# Fitting a minibinder to a type-5 uracil-DNA glycosylase

The target was a type-5 uracil-DNA glycosylase from Bacillaceae: MGLETLNDTILKCNKCPRLREWCLQQEGSKKKFENETYWKLPLPGFGDPEAKVLITGLAPAAHGGNRTGRVFTGDTSGEYLFSALYRHGFSSRKDSLYRNDGLSLTDVYITNVVKCAPPKNRPDASEFHTCSPFLIEEMRQLKQVKVILALGGQAFDKTRRVLRDMGANVGGAAFGHAVIYDLGPGFPVLAGSYHPSLYNINTRRVTPAMLDDVFESIKTYL

The starting design was a 66-residue minibinder: QRFRFEDLSEEDQEEMLEELAEQFESLMELAEDMAKSGSDDEDELRDFRTMLPDFLYMFYNIFINQ

The site on the target included a largely basic region (K120, R122, K158, R160 and R161, alongside Q154 and acidic D157) and an uncharged patch (L198, Y199, N202 and T203) bordered by R205. The binder met it with two helices and an N-terminal loop. All structures and binding changes here were predicted computationally, and none was confirmed by measurement.

## Trial 1: F to H at position 3

In the binder's loop, F3 rested against target N202 and T203. With histidine, the predicted interface was worse than the starting one. H3 only grazed N202, suggesting that the smaller, more polar ring covered this patch poorly.

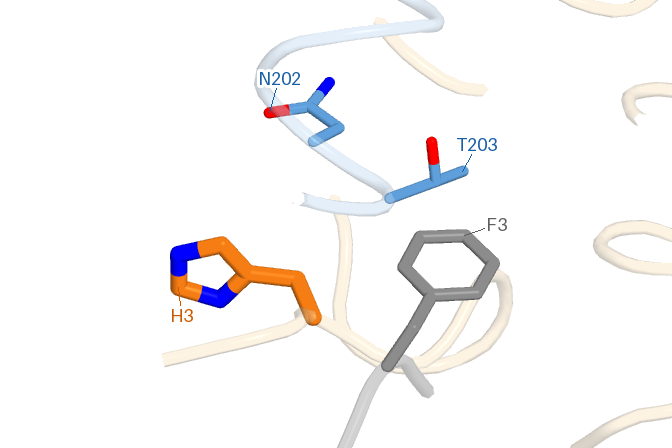
F to H at position 3, with the old side chain in gray, the new one in orange, and target N202 and T203 in blue. Only one of the repeated predictions is pictured each time, with dashes for its possible hydrogen bonds; the discussion ignores those that don't recur across predictions.

## Trial 2: F to M at position 3

The same phenylalanine next became methionine, a change predicted to hurt. M3 hardly reached target N202, although binder R2 gained contacts with target T203 and R204. Both results suggest that this spot suited a broad, nonpolar ring.

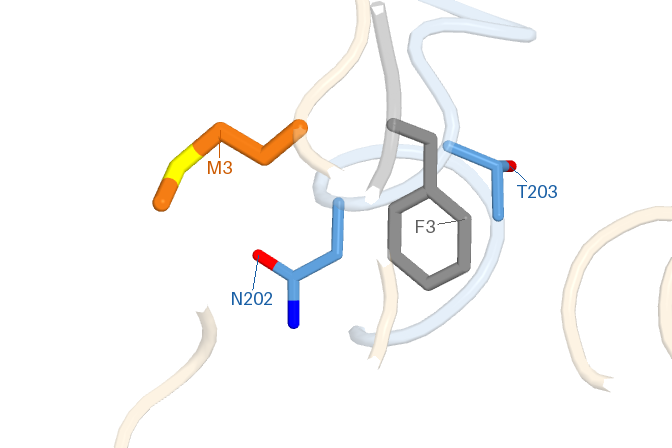
F to M at position 3, beside target N202 and T203.

## Trial 3: D to H at position 47

D47, in the binder's second helix, formed a salt bridge with target K158 while lying near the like-charged D157. The histidine variant was expected to bind far less avidly than the starting design. H47 hydrogen-bonded to target Q154, apparently a poor substitute for the lost charge pair.

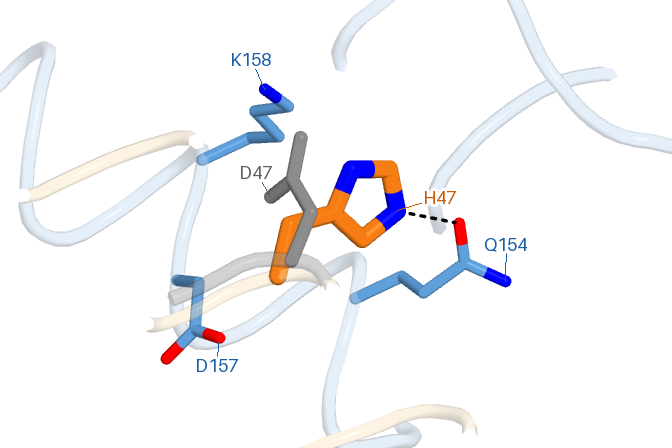
D to H at position 47, with target Q154, D157 and K158.

## Trial 4: R to E at position 46

Next door, binder R46 paired with target D157 but sat close to positive R160. Reversing its charge left predicted affinity about the same, and arginine stayed. E46 paired with R160 and sat close to D157, probably trading one mix of attraction and repulsion for another.

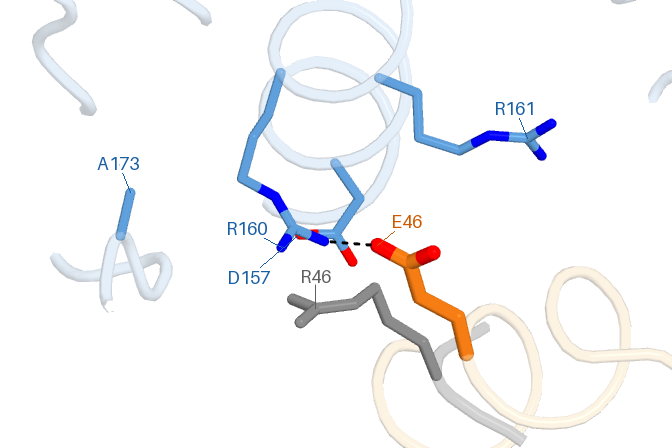
R to E at position 46, with target D157, R160, R161 and A173.

## Trial 5: M to D at position 51

M51, also in the binder's second helix, leaned on target Q154. Aspartate gave a worse modelled interface. D51 added a hydrogen bond to Q154, but binder S26 lost its bond to target K120, and binder L30 left target R122. Replacing nonpolar bulk with charge may have unsettled the neighboring contacts.

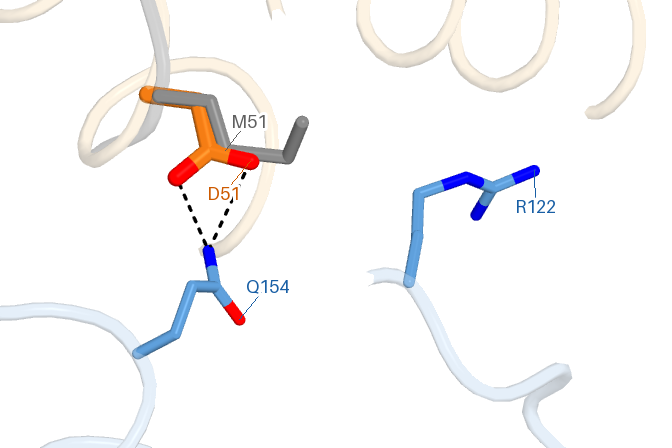
M to D at position 51, near target R122 and Q154.

## Trial 6: S to D at position 26

In the binder's first helix, S26 hydrogen-bonded to the backbone of target K120 and touched R122. Aspartate was predicted to hurt badly. The modelled pose was too uncertain to interpret, though one possible cause is that aspartate's side chain cannot donate a hydrogen bond to a backbone carbonyl.

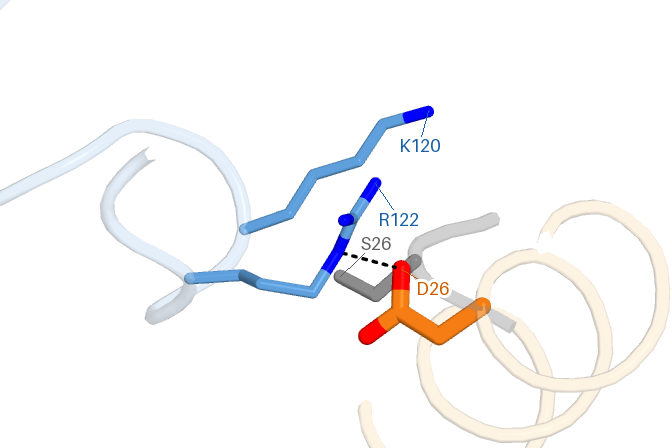
S to D at position 26, with target K120 and R122.

## Trial 7: E to P at position 29

One turn along, binder E29 made a salt bridge with target K120. The proline variant was expected to bind about as well as the starting design and was not kept. P29 had no stable partner, and other contacts shifted, with binder D43 gaining a hydrogen bond to target H129. These shifts did not clearly explain why a helix breaker was tolerated.

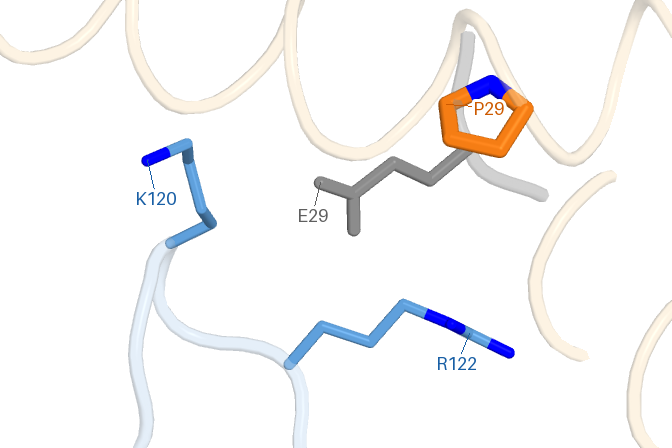
E to P at position 29, near target K120 and R122.

## Trial 8: S to N at position 26

Binder S26, which met target R122 and the K120 backbone, became asparagine. Predicted affinity improved, making this the best design so far. N26 kept both contacts, while binder L30 and D33 lost theirs with R122. The amide may have offered better hydrogen-bond geometry, but the contacts alone did not explain the gain.

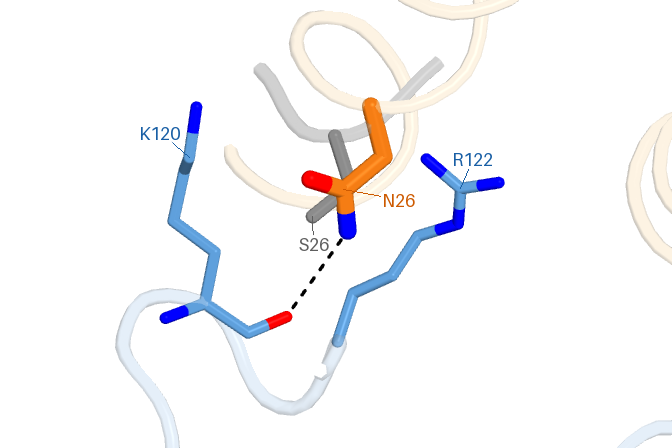
S to N at position 26, with target K120 and R122.

## Trial 9: D to S at position 54

In the N26 design, second-helix D54 formed a salt bridge with target R205. With serine, the predicted interface was worse than that of the best design so far. Short, neutral S54 scarcely met R205, so the missing charge pair was the likely cost.

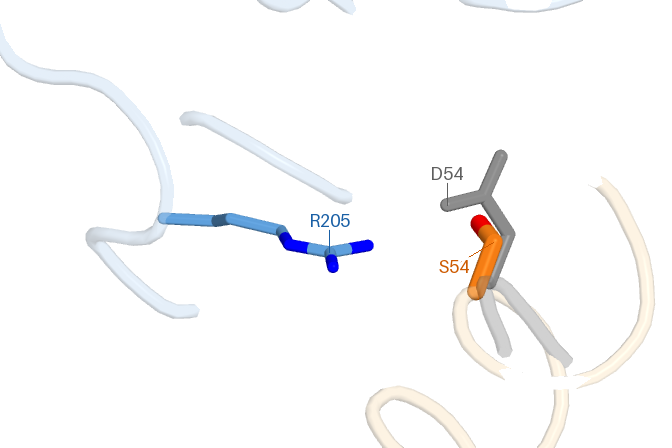
D to S at position 54, beside target R205.

## Trial 10: N to K at position 26

Binder N26 bonded to the target's K120 backbone and lay against R122. Lysine was computed to do considerable harm. K26 still touched R122 but lost the hydrogen bond, and its positive charge was probably unwelcome beside two basic residues.

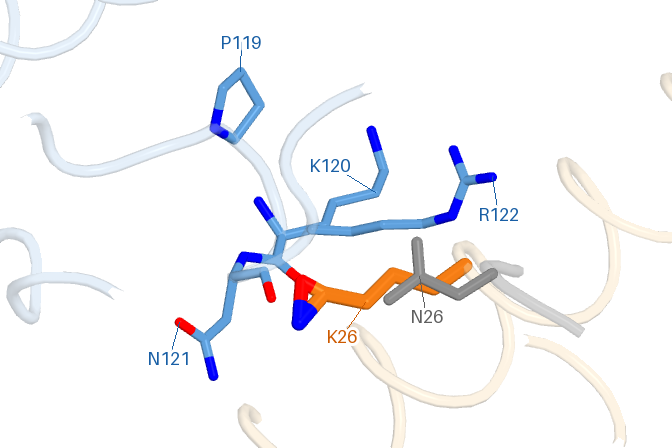
N to K at position 26, with target P119, K120, N121 and R122.

## Trial 11: E to I at position 15

E15, in the binder's first helix, rested on target L198. The isoleucine variant was expected to bind about as well as the best design so far, so glutamate stayed. I15 touched the same leucine, suggesting that extra hydrophobicity bought little here.

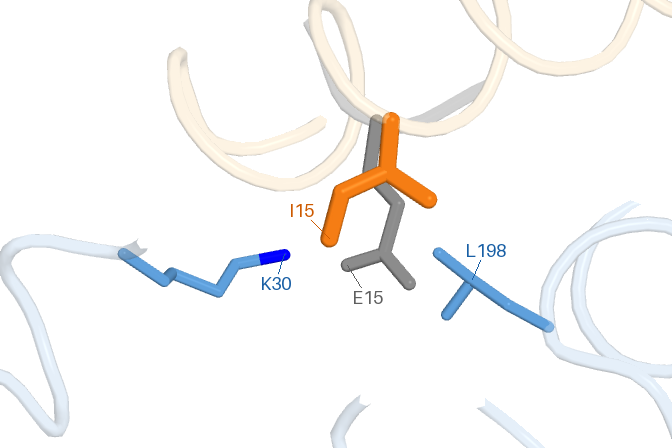
E to I at position 15, with target K30 and L198.

## Trial 12: M to L at position 58

M58, in the binder's second helix, lay against target Y199. Leucine left predicted affinity essentially unchanged and was not adopted. L58 only brushed Y199, a loss perhaps offset by binder N61 settling against target T203.

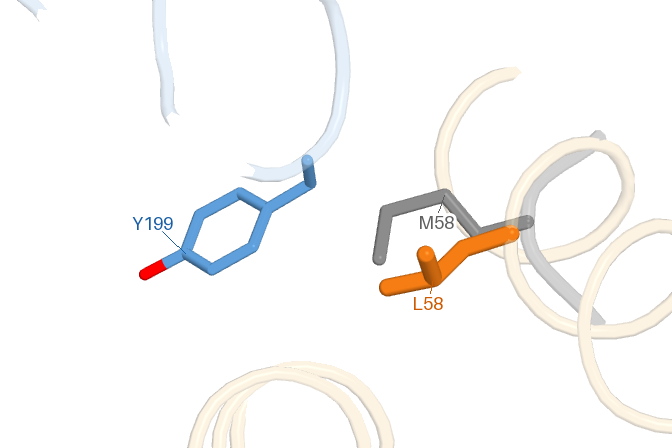
M to L at position 58, beside target Y199.

## Trial 13: M to I at position 51

Binder M51 now touched both target R122 and Q154. Isoleucine gave a better predicted interface and joined N26 in the best design so far. I51 kept both partners, while R122 gained a hydrogen bond from binder N26, a salt bridge with E29 and packing from L30. The stiffer, still nonpolar side chain may have helped seat that arginine, outweighing contacts lost at binder D43 and R46.

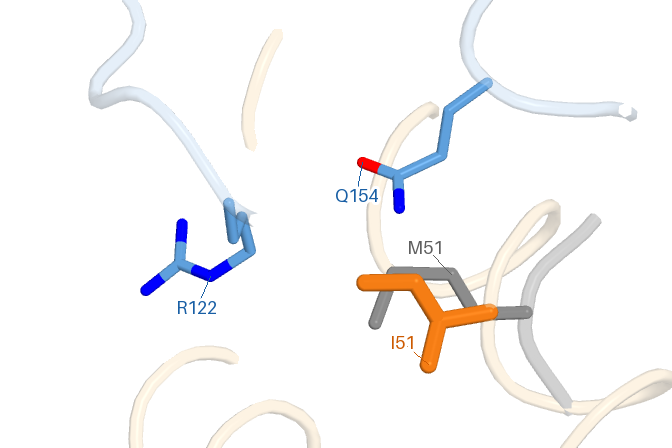
M to I at position 51, with target R122 and Q154.

## Trial 14: N to G at position 26

With I51 in place, binder N26 hydrogen-bonded to both target R122 and the K120 backbone. Glycine was predicted to hurt severely. G26 made almost no contact with either, so losing the side chain's bonds was the likely cause. Glycine may also have loosened the helix.

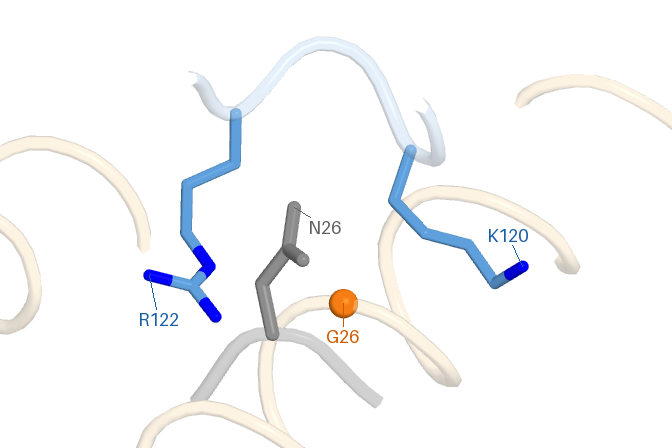
N to G at position 26, near target K120 and R122.

## Trial 15: L to Y at position 8

L8, in the binder's loop, sat against target N202. The tyrosine variant was expected to bind less avidly than the best design so far. Y8 kept that contact and added a hydrogen bond to the N202 backbone, while binder R46 lost packing against target D157. The contacts offered no clear explanation for the decline.

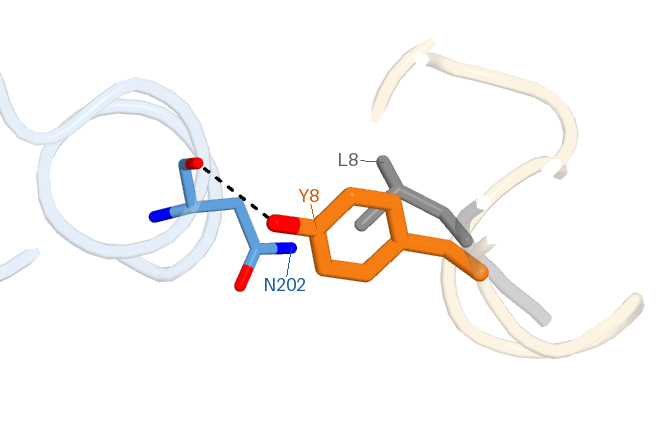
L to Y at position 8, beside target N202.

## Trial 16: T to I at position 50

T50, in the binder's second helix, touched target G153 and Q154. With isoleucine, predicted affinity stayed about level, and threonine was retained. I50 also reached target D157, but binder I51 lost contact with target R122, so the effects may have cancelled.

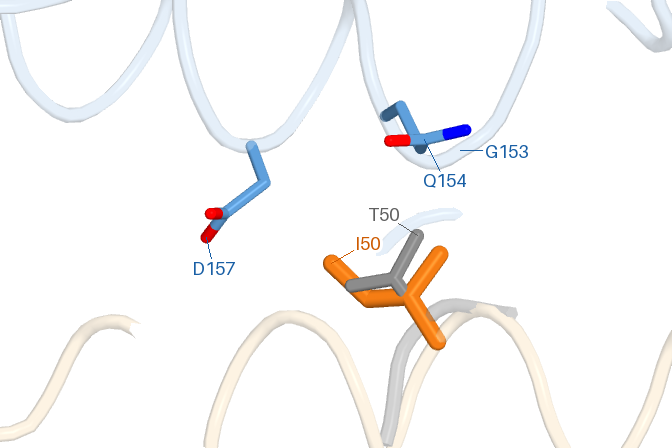
T to I at position 50, with target G153, Q154 and D157.

## The final design

The overall best design carried two mutations, S to N at position 26 and M to I at position 51. It was predicted to bind far better than the start, with a confidently modelled interface.

Its sequence was: QRFRFEDLSEEDQEEMLEELAEQFENLMELAEDMAKSGSDDEDELRDFRTILPDFLYMFYNIFINQ

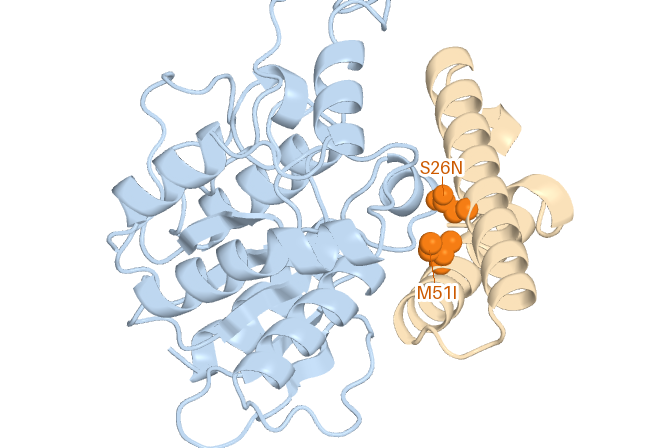
The final complex, with the target in pale blue, the binder in pale orange, and the mutated side chains N26 and I51 as orange spheres.

## What this target wants from a binder

The predictions favored a close fit around target K120, R122 and Q154. Binder position 26 did best with a compact, neutral side chain able to hydrogen-bond to the K120 backbone: asparagine beat serine, while aspartate, lysine and glycine were very costly. Position 51 favored nonpolar bulk, with isoleucine ahead of methionine and aspartate behind it.

The predictions also favored keeping acids at binder positions 47 and 54, facing target K158 and R205, and keeping phenylalanine at position 3 and leucine at position 8 against target N202. Binder positions 15, 29, 46, 50 and 58 each tolerated the one substitution tried, without a predicted benefit.

The trade to avoid was giving up a well-suited side chain for a new hydrogen bond. Binder H47, D51 and Y8 each made one, and each was predicted to weaken binding.